A nanobody against a staphylococcal sigma factor

The binder covers a mostly helical surface of a Staphylococcus sigma-70 family RNA polymerase sigma factor, where leucine, valine and isoleucine side chains lie among polar and charged ones. Nothing here has been made or tested, so structures and binding outcomes alike are computed.

Target: MRYDKATVKEFILNYHKTINSSDAYNEDIDIDDFFNVNDQAETHDIDNNIEESIFYNELEAVVERVATEKEHNLFLLLCNGVSFEKAGSIFGVKEARAKQMLNKLLDKLELV

Starting nanobody: EVQLVESGGGLVQAGGSLRLSCVASGITIENSLLAWYRQPPGNERDWVATILRRLKLDADSVKGRFTVSRDNAKNTLYLQMNSLEPEDTATYYCWDPNNKIWGQGTLVTVSS

The predicted pose of the binder on its target:
């Protein structure tokens, strides 16, 4: 299964932790930052963030094609660390409905 | 205490532009989740746009016409509204889902 529901759900709900831990590499690549080397942290962090970023871009492209507007926006908010309750309040739905919306999106992704 | 104060509303002809401001106090908007809503006369509040760091979302009904932005130095959220239509007539509110605070609103009237 290309997009296993449990795996994709875990990725969506935890992706924001990757963004925060590697802001220098994800948002701006400065020549000075590129040449600043730290033996212990740099190699492992760079490899993990690159792989997660590639998967995110592939997943987001599929979400954009198969999701409704609200499902796509919910995906983006969750990947940025917004809780179900707050994401739901933005779209005028309760937390439980927001969770149902994600589950419906995961069903669509599993069929891709 | 968190406060949000909207301004910039008024009467404008169809096809015109307005920029709304939402000045925040008691929070720093730089990393805040904030949203614009509108309430057309006799209708419920509708989501218009959301901003969180670099993430900007907008409703399909305003896509390509409205742009959300912020000025961190002025602690101010903006809504740039272009190509206005009579259906855009509403009271516009900013919303802070973290603190559950609404502004008092600013009225936009678009005449044909």
């Amino acid at each position: 299964m290309r997009y296993d529901k449990a795996t994709v759900k875990e990725f969506i709900l935890n992706y924001h932790k990757t963004i925060n831990s590697s802001d220098a590499y994800n948002e701006d690549i400065d020549i000075d930052d590129f040449f600043n080397v730290n033996d212990q942290a740099e190699t492992h962090d760079i490899d993990n963030n690159i792989e997660e970023s590639i998967f995110y871009n592939e997943l987001e492209a599929v979400v954009e094609r198969v999701a409704t507007e609200k499902e796509h926006n919910l995906f983006l908010l969750l990947c940025n660390g917004v809780s179900f309750e707050k994401a739901g309040s933005i779209f005028g739905v309760k937390e439980a409905r927001a969770k149902q919306m994600l589950n419906k999106l995961l069903d669509k992704l599993e069929l891709v | 205490e968190v406060q949000l104060v909207e301004s910039g509303g008024g009467l404008v002809q169809a096809g015109g532009s307005l920029r709304l401001s939402c000045v925040a106090s008691g929070i720093t908007i730089e990393n805040s989740l904030l949203a614009w809503y509108r309430q057309p006369p006799g209708n419920e509040r509708d989501w218009v746009a959301t901003i969180l760091r670099r993430l900007k979302l907008d409703a399909d009904s305003v896509k390509g016409r409205f742009t959300v932005s912020r000025d961190n130095a002025k602690n101010t959220l903006y809504l740039q509204m272009n190509s206005l239509e009579p259906e855009d007539t509403a009271t516009y509110y900013c919303w802070d889902p973290n603190n559950k605070i609404w502004g008092q609103g600013t009225l936009v009237t678009v005449s044909s």

Residues are numbered sequentially along each chain, not by an antibody scheme. Every mutation is in the nanobody, and each mutant is built from and compared with the template, the best design so far.

1. Problem: Are leucine 52 to isoleucine and leucine 57 to methionine, both in CDR2, together expected to weaken binding? Solution: Yes, much weaker binding is predicted. Met57 lies against the target's Asn73, Leu76 and Leu77, as leucine does. Ile52 settles on target Val82, which Leu52 only grazes, and binder Arg53 gains a hydrogen bond to the backbone of target Asn80. These contacts do not explain the loss, and neither mutation can be blamed alone.

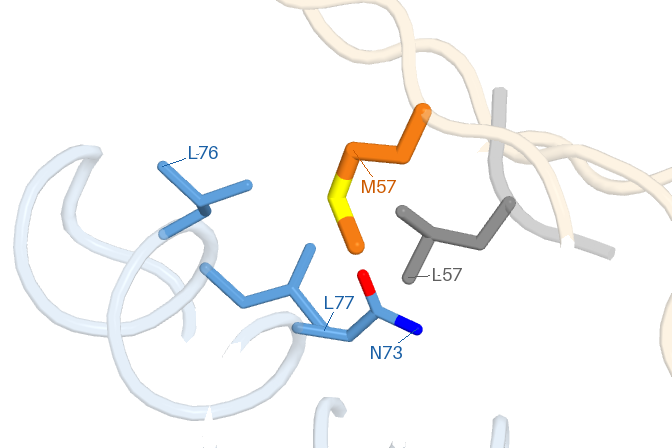
Leucine 57 to methionine beside target Asn73, Leu76 and Leu77, with the old side chain gray, the new one orange and the target's residues blue. These views use one predicted model apiece and draw its polar contacts as dashes; only those that persist from model to model count as bonds in the text.

2. Problem: What is the binding verdict on leucine 57 to arginine? Solution: Unfavorable, with far weaker binding predicted. Leucine's packing on the target's Asn73, Leu76 and Leu77 gives way to a complex that cannot be modelled reliably. A long, charged side chain probably suits this greasy patch poorly.

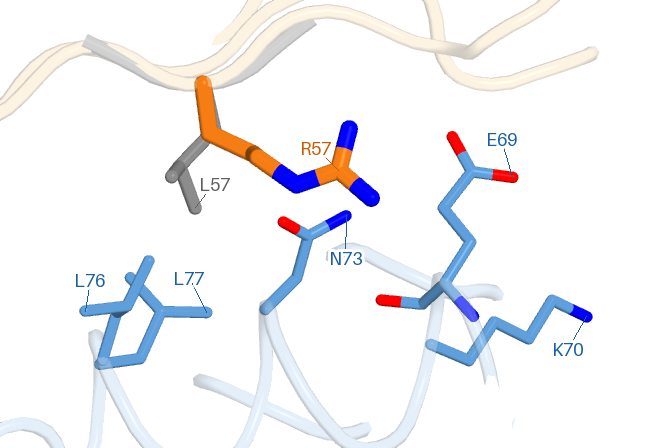
Leucine 57 to arginine, overlaid on the template's pose near target Asn73, Leu76 and Leu77.

3. Problem: True or false: with alanine 35 to valine, in CDR1, the nanobody is predicted to bind less well. Solution: False; it is predicted to bind better. Alanine makes no lasting contact, whereas valine reaches the target's Ile90, plausibly filling a hydrophobic gap. Binder Trp95 also gains contact with target Ser89 and Ile90, while binder Arg53 loses its hydrogen bond to target Asn20. This mutant becomes the template.

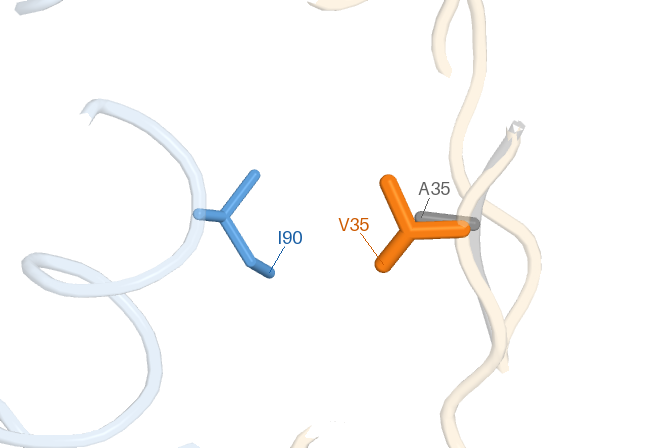
Alanine 35 to valine beside target Ile90, with the old binder overlaid on the new pose.

4. Problem: How does asparagine 98 to histidine, in CDR3, affect predicted affinity? Solution: Predicted affinity decreases. Both side chains rest against the target's Lys86 and hydrogen-bond to it, so the contacts leave the drop unexplained. Asn98 stays.

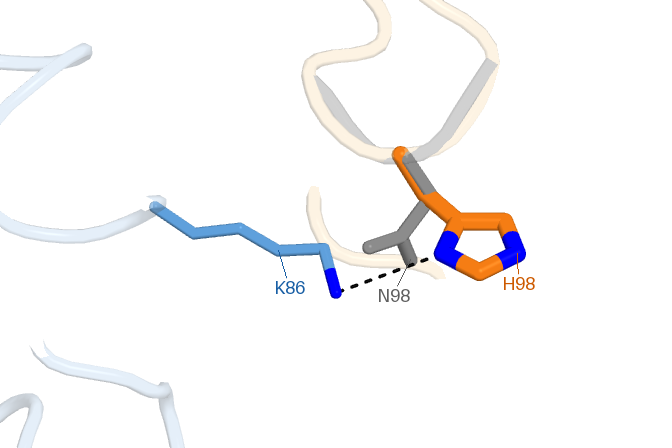
Asparagine 98 to histidine beside target Lys86, with the old binder overlaid on the new pose.

5. Problem: In which direction does leucine 57 to tyrosine shift computed affinity? Solution: Downward; predicted affinity drops sharply. Tyrosine hydrogen-bonds to the target's His72 and Glu69 backbone and lies against His72, Asn73 and Leu76, but gives up Leu77. The pose shifts, parting binder Trp47 from target Ile90 and Phe91, and binder Leu55 from target Asn80. The new bonds apparently cannot repay the lost packing.

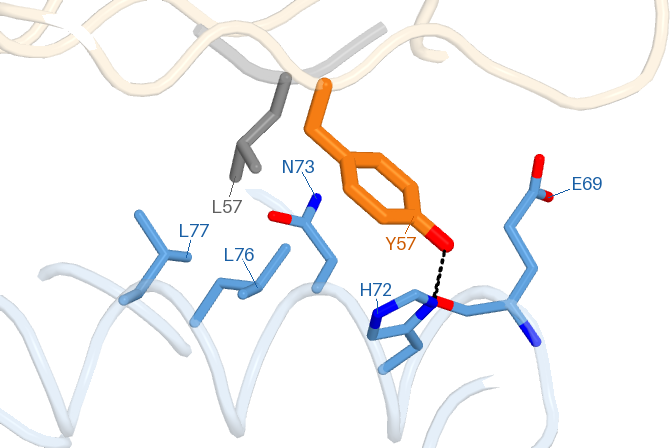
Leucine 57 to tyrosine among target Glu69, His72, Asn73, Leu76 and Leu77.

6. Problem: Is weaker binding expected from leucine 55 to arginine plus alanine 59 to tryptophan, both in CDR2? Solution: Yes, far weaker binding is predicted. In the template, Leu55 covers the target's Leu76, Leu77 and Asn80, and Ala59 just brushes target Glu69. The mutant has no dependable placement. Charge on the leucine patch, bulk near Glu69, or both could be responsible.

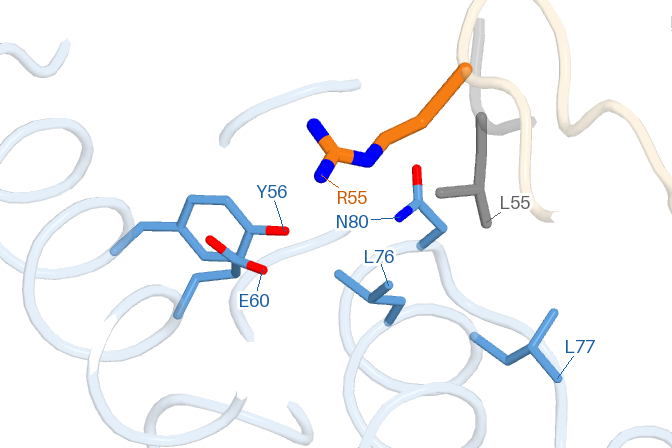
Leucine 55 to arginine, overlaid on the template's pose near target Leu76, Leu77 and Asn80.

7. Problem: What is the verdict on threonine 50 to tyrosine, in CDR2? Solution: Favorable, with stronger binding predicted. Threonine hardly reaches the target's Leu77 and Ile90. Tyrosine lies against target Leu77 and Asn73 and hydrogen-bonds to the latter, its ring and hydroxyl seemingly matching this half-polar spot. The pose shifts, taking binder Leu55 and Leu57 off target Leu77, and Leu57 off target Asn73 too. This mutant is the new template.

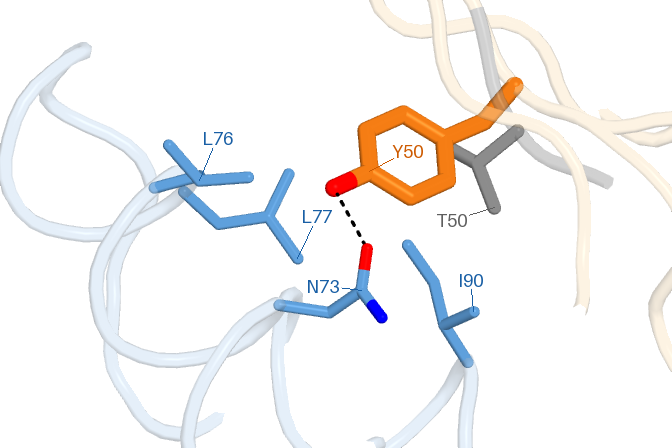
Threonine 50 to tyrosine among target Asn73, Leu76, Leu77 and Ile90.

8. Problem: True or false: asparagine 98 to aspartate is expected to weaken binding. Solution: False; predicted binding is about the same. The hydrogen bond to the target's Lys86 becomes a salt bridge, and binder Leu33 and Pro97 also come against that lysine. The cost of stripping water from the charges may cancel their attraction. The template keeps Asn98.

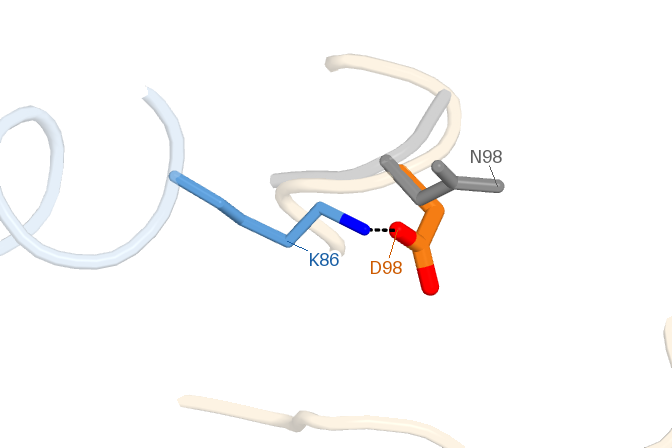
Asparagine 98 to aspartate beside target Lys86, with the old binder overlaid on the new pose.

9. Problem: What does proline 97 to asparagine, in CDR3, do to modelled affinity? Solution: Predicted affinity decreases greatly. The mutant cannot be placed with confidence, although proline only skims the target's Ser89. So slight a contact does not account for the result.

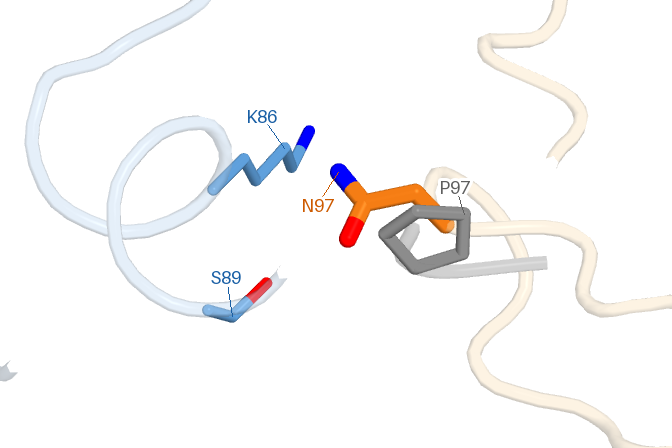
Proline 97 to asparagine, overlaid on the template's pose near target Lys86 and Ser89.

10. Problem: Which way does computed affinity move with arginine 54 to glutamate plus leucine 57 to proline, both in CDR2? Solution: Upward; predicted affinity rises. Arg54's salt bridge to the target's Asp23 disappears, and glutamate finds no steady partner. Leu57 rests on target Leu76, whereas proline only brushes it and Asn73. Binder Arg53 gains a hydrogen bond to the backbone of target Asn80. The loop may sit more favorably, but neither mutation can take sole credit. Both enter the template.

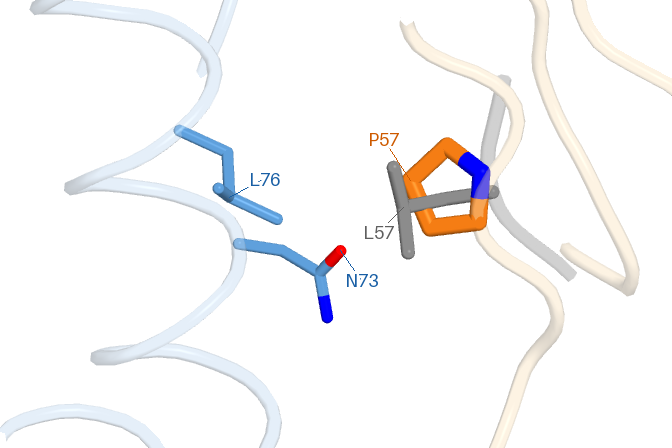
Leucine 57 to proline beside target Asn73 and Leu76.

11. Problem: Are serine 32 to alanine and valine 35 to alanine, both in CDR1, together predicted to weaken binding? Solution: Yes, weaker binding is expected. Position 32 has no steady contact either way, while position 35 nearly loses touch with the target's Ile90. Binder Tyr50 gains contact with that isoleucine, and binder Tyr37 a hydrogen bond to the backbone of target Ser89. Given mutant 3, losing valine is the likelier cause.

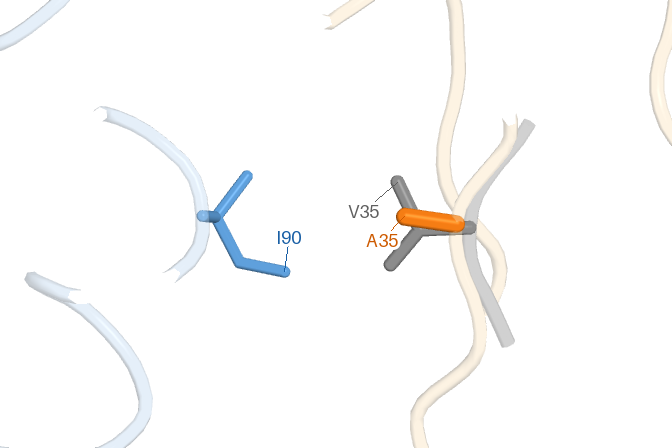
Valine 35 to alanine beside target Ile90.

12. Problem: What is the binding verdict on tyrosine 50 to arginine? Solution: Unfavorable, with much weaker binding predicted. Tyrosine bonds to the target's Asn73 and covers Leu77, but with arginine no credible pose emerges. Arginine can donate hydrogen bonds, yet its charge is probably unwelcome beside leucine.

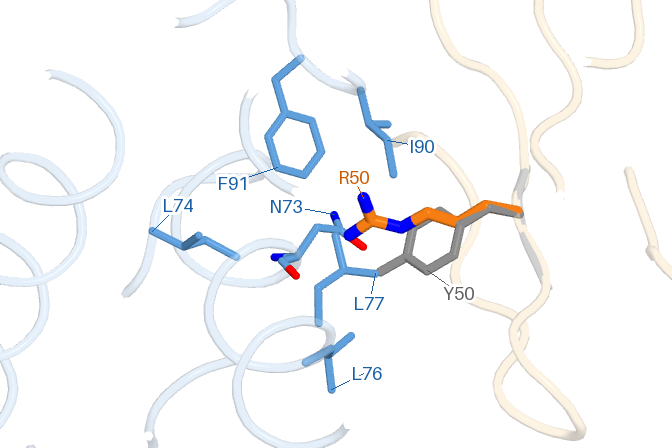
Tyrosine 50 to arginine, overlaid on the template's pose near target Asn73, Leu77, Ile90 and Phe91.

13. Problem: True or false: with tyrosine 50 to lysine, the nanobody is expected to bind less well. Solution: True, it is predicted to bind far less well. The nanobody takes a different pose, and lysine keeps no stable contact in place of tyrosine's hold on target Asn73 and Leu77. As with arginine, a flexible cation seems a poor substitute for the ring.

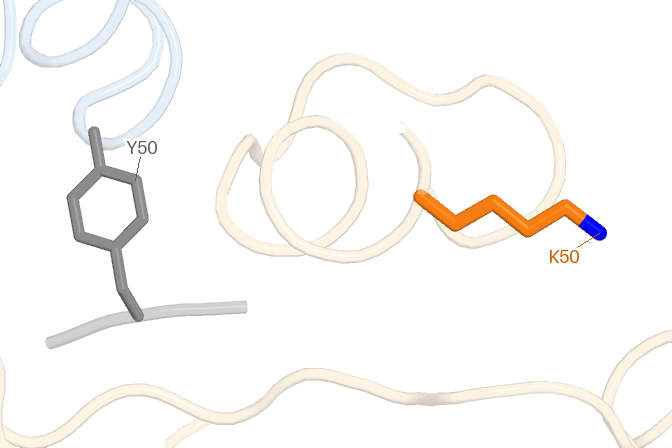
Tyrosine 50 to lysine, with the old binder overlaid on the new pose and no target residue near enough to draw.

14. Problem: How does leucine 33 to lysine, in CDR1, affect modelled affinity? Solution: Predicted affinity falls steeply. Leucine nestles against the target's Val82 and Ile90, whereas the mutant finds no reliable position. Burying a charge against these hydrocarbon side chains is likely costly.

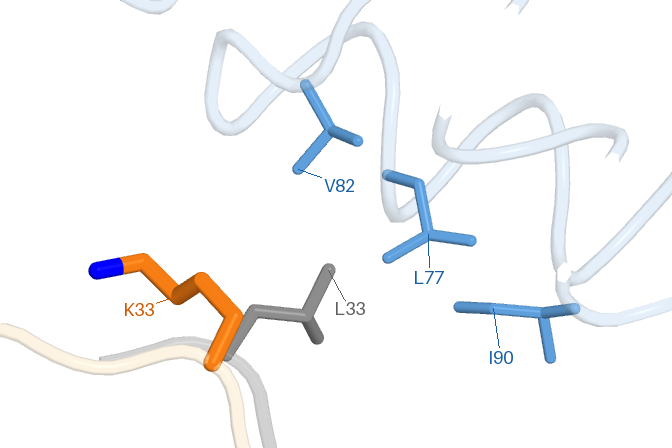
Leucine 33 to lysine, overlaid on the template's pose near target Leu77, Val82 and Ile90.

15. Problem: In which direction does proline 97 to phenylalanine shift computed affinity? Solution: Neither; predicted affinity is essentially unchanged. Proline now rests on the target's Lys86, and phenylalanine extends that contact to Ser89 and Ile90. However, binder Leu33 leaves target Ile90, and the hydrogen bonds from binder Tyr37 to Ile90's backbone and binder Asn98 to Lys86 vanish. Gains and losses appear to cancel, and Pro97 stays.

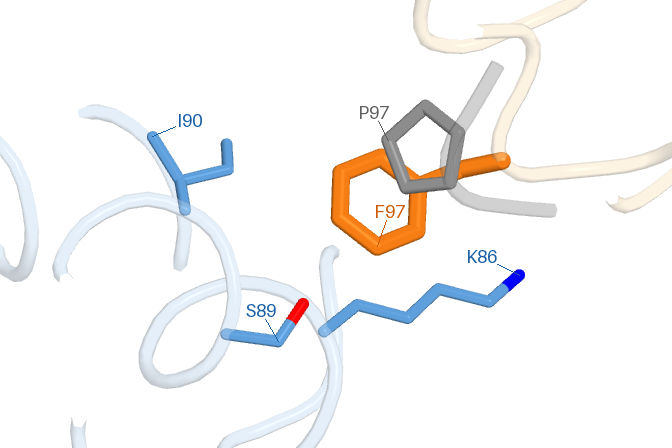
Proline 97 to phenylalanine beside target Lys86, Ser89 and Ile90.

16. Problem: Is weaker binding expected from leucine 52 to isoleucine plus asparagine 98 to lysine? Solution: Yes, much weaker binding is predicted. In the template, Leu52 grazes the target's Asn80 and Val82, and Asn98 hydrogen-bonds to target Lys86. The mutant's placement is uncertain. Repulsion between the lysines is plausible, but Ile52 also appears in mutant 1 and may contribute.

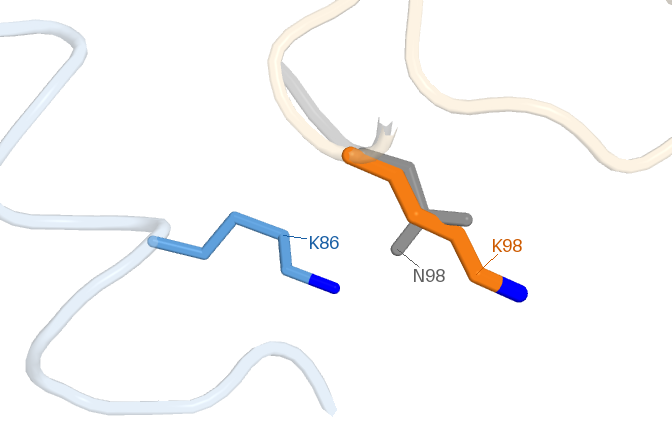
Asparagine 98 to lysine, overlaid on the template's pose near target Lys86.

17. Problem: What is the verdict on proline 97 to glutamine? Solution: Indifferent, with no real change in predicted binding. Glutamine keeps proline's contact with the target's Lys86 and hydrogen-bonds to target Ser89. Binder Leu33 gains target Leu77, but binder Asn98 loses its bond to Lys86. The trade looks even, and the template stands.

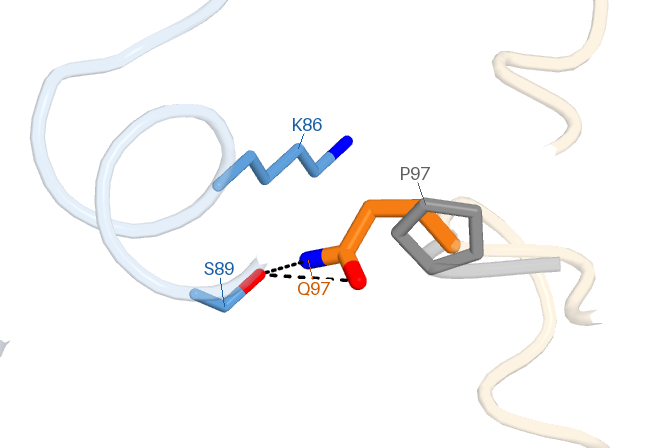
Proline 97 to glutamine beside target Lys86 and Ser89.

The best design is mutant 10, which carries Val35, Tyr50, Glu54 and Pro57. Its interface is modelled with confidence, and it is predicted to bind far better than the starting nanobody.

Final nanobody: EVQLVESGGGLVQAGGSLRLSCVASGITIENSLLVWYRQPPGNERDWVAYILRELKPDADSVKGRFTVSRDNAKNTLYLQMNSLEPEDTATYYCWDPNNKIWGQGTLVTVSS

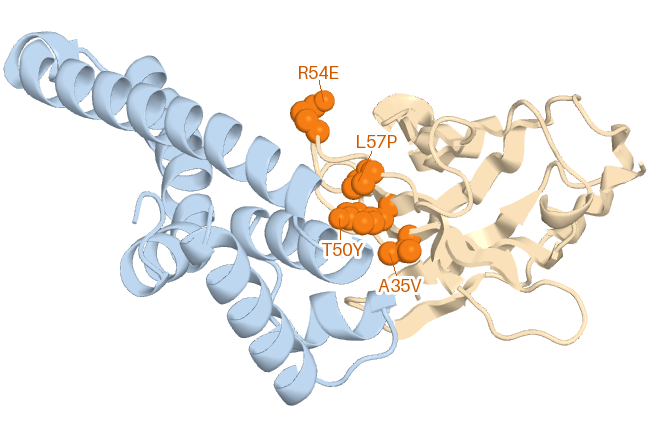
The final complex, with the target pale blue, the nanobody pale orange and side chains that differ from the start as orange spheres.

What does this target want? The predictions favor hydrophobic cover around its Ile90, supplied by binder Leu33, Val35 and framework Trp47, with Leu55 on target Leu76. At binder position 50 they favor tyrosine, which both covers target Leu77 and hydrogen-bonds to target Asn73. Further hydrogen bonds join binder Tyr37 and Arg53 to the target backbone at Ile90 and Asn80, and binder Asp60's backbone to target Glu69. Facing target Lys86, asparagine or aspartate serves at binder position 98, while histidine does worse.

The predictions disfavor positive charge at binder positions 33, 50 and 57, and possibly at 55 and 98, where it appears only in double mutants. Tyrosine at 57 also fares badly, whereas compact proline is favored there in company with Glu54. Position 97 accepts proline, phenylalanine or glutamine but not asparagine, and extra contacts there bring no predicted gain when neighboring ones are lost.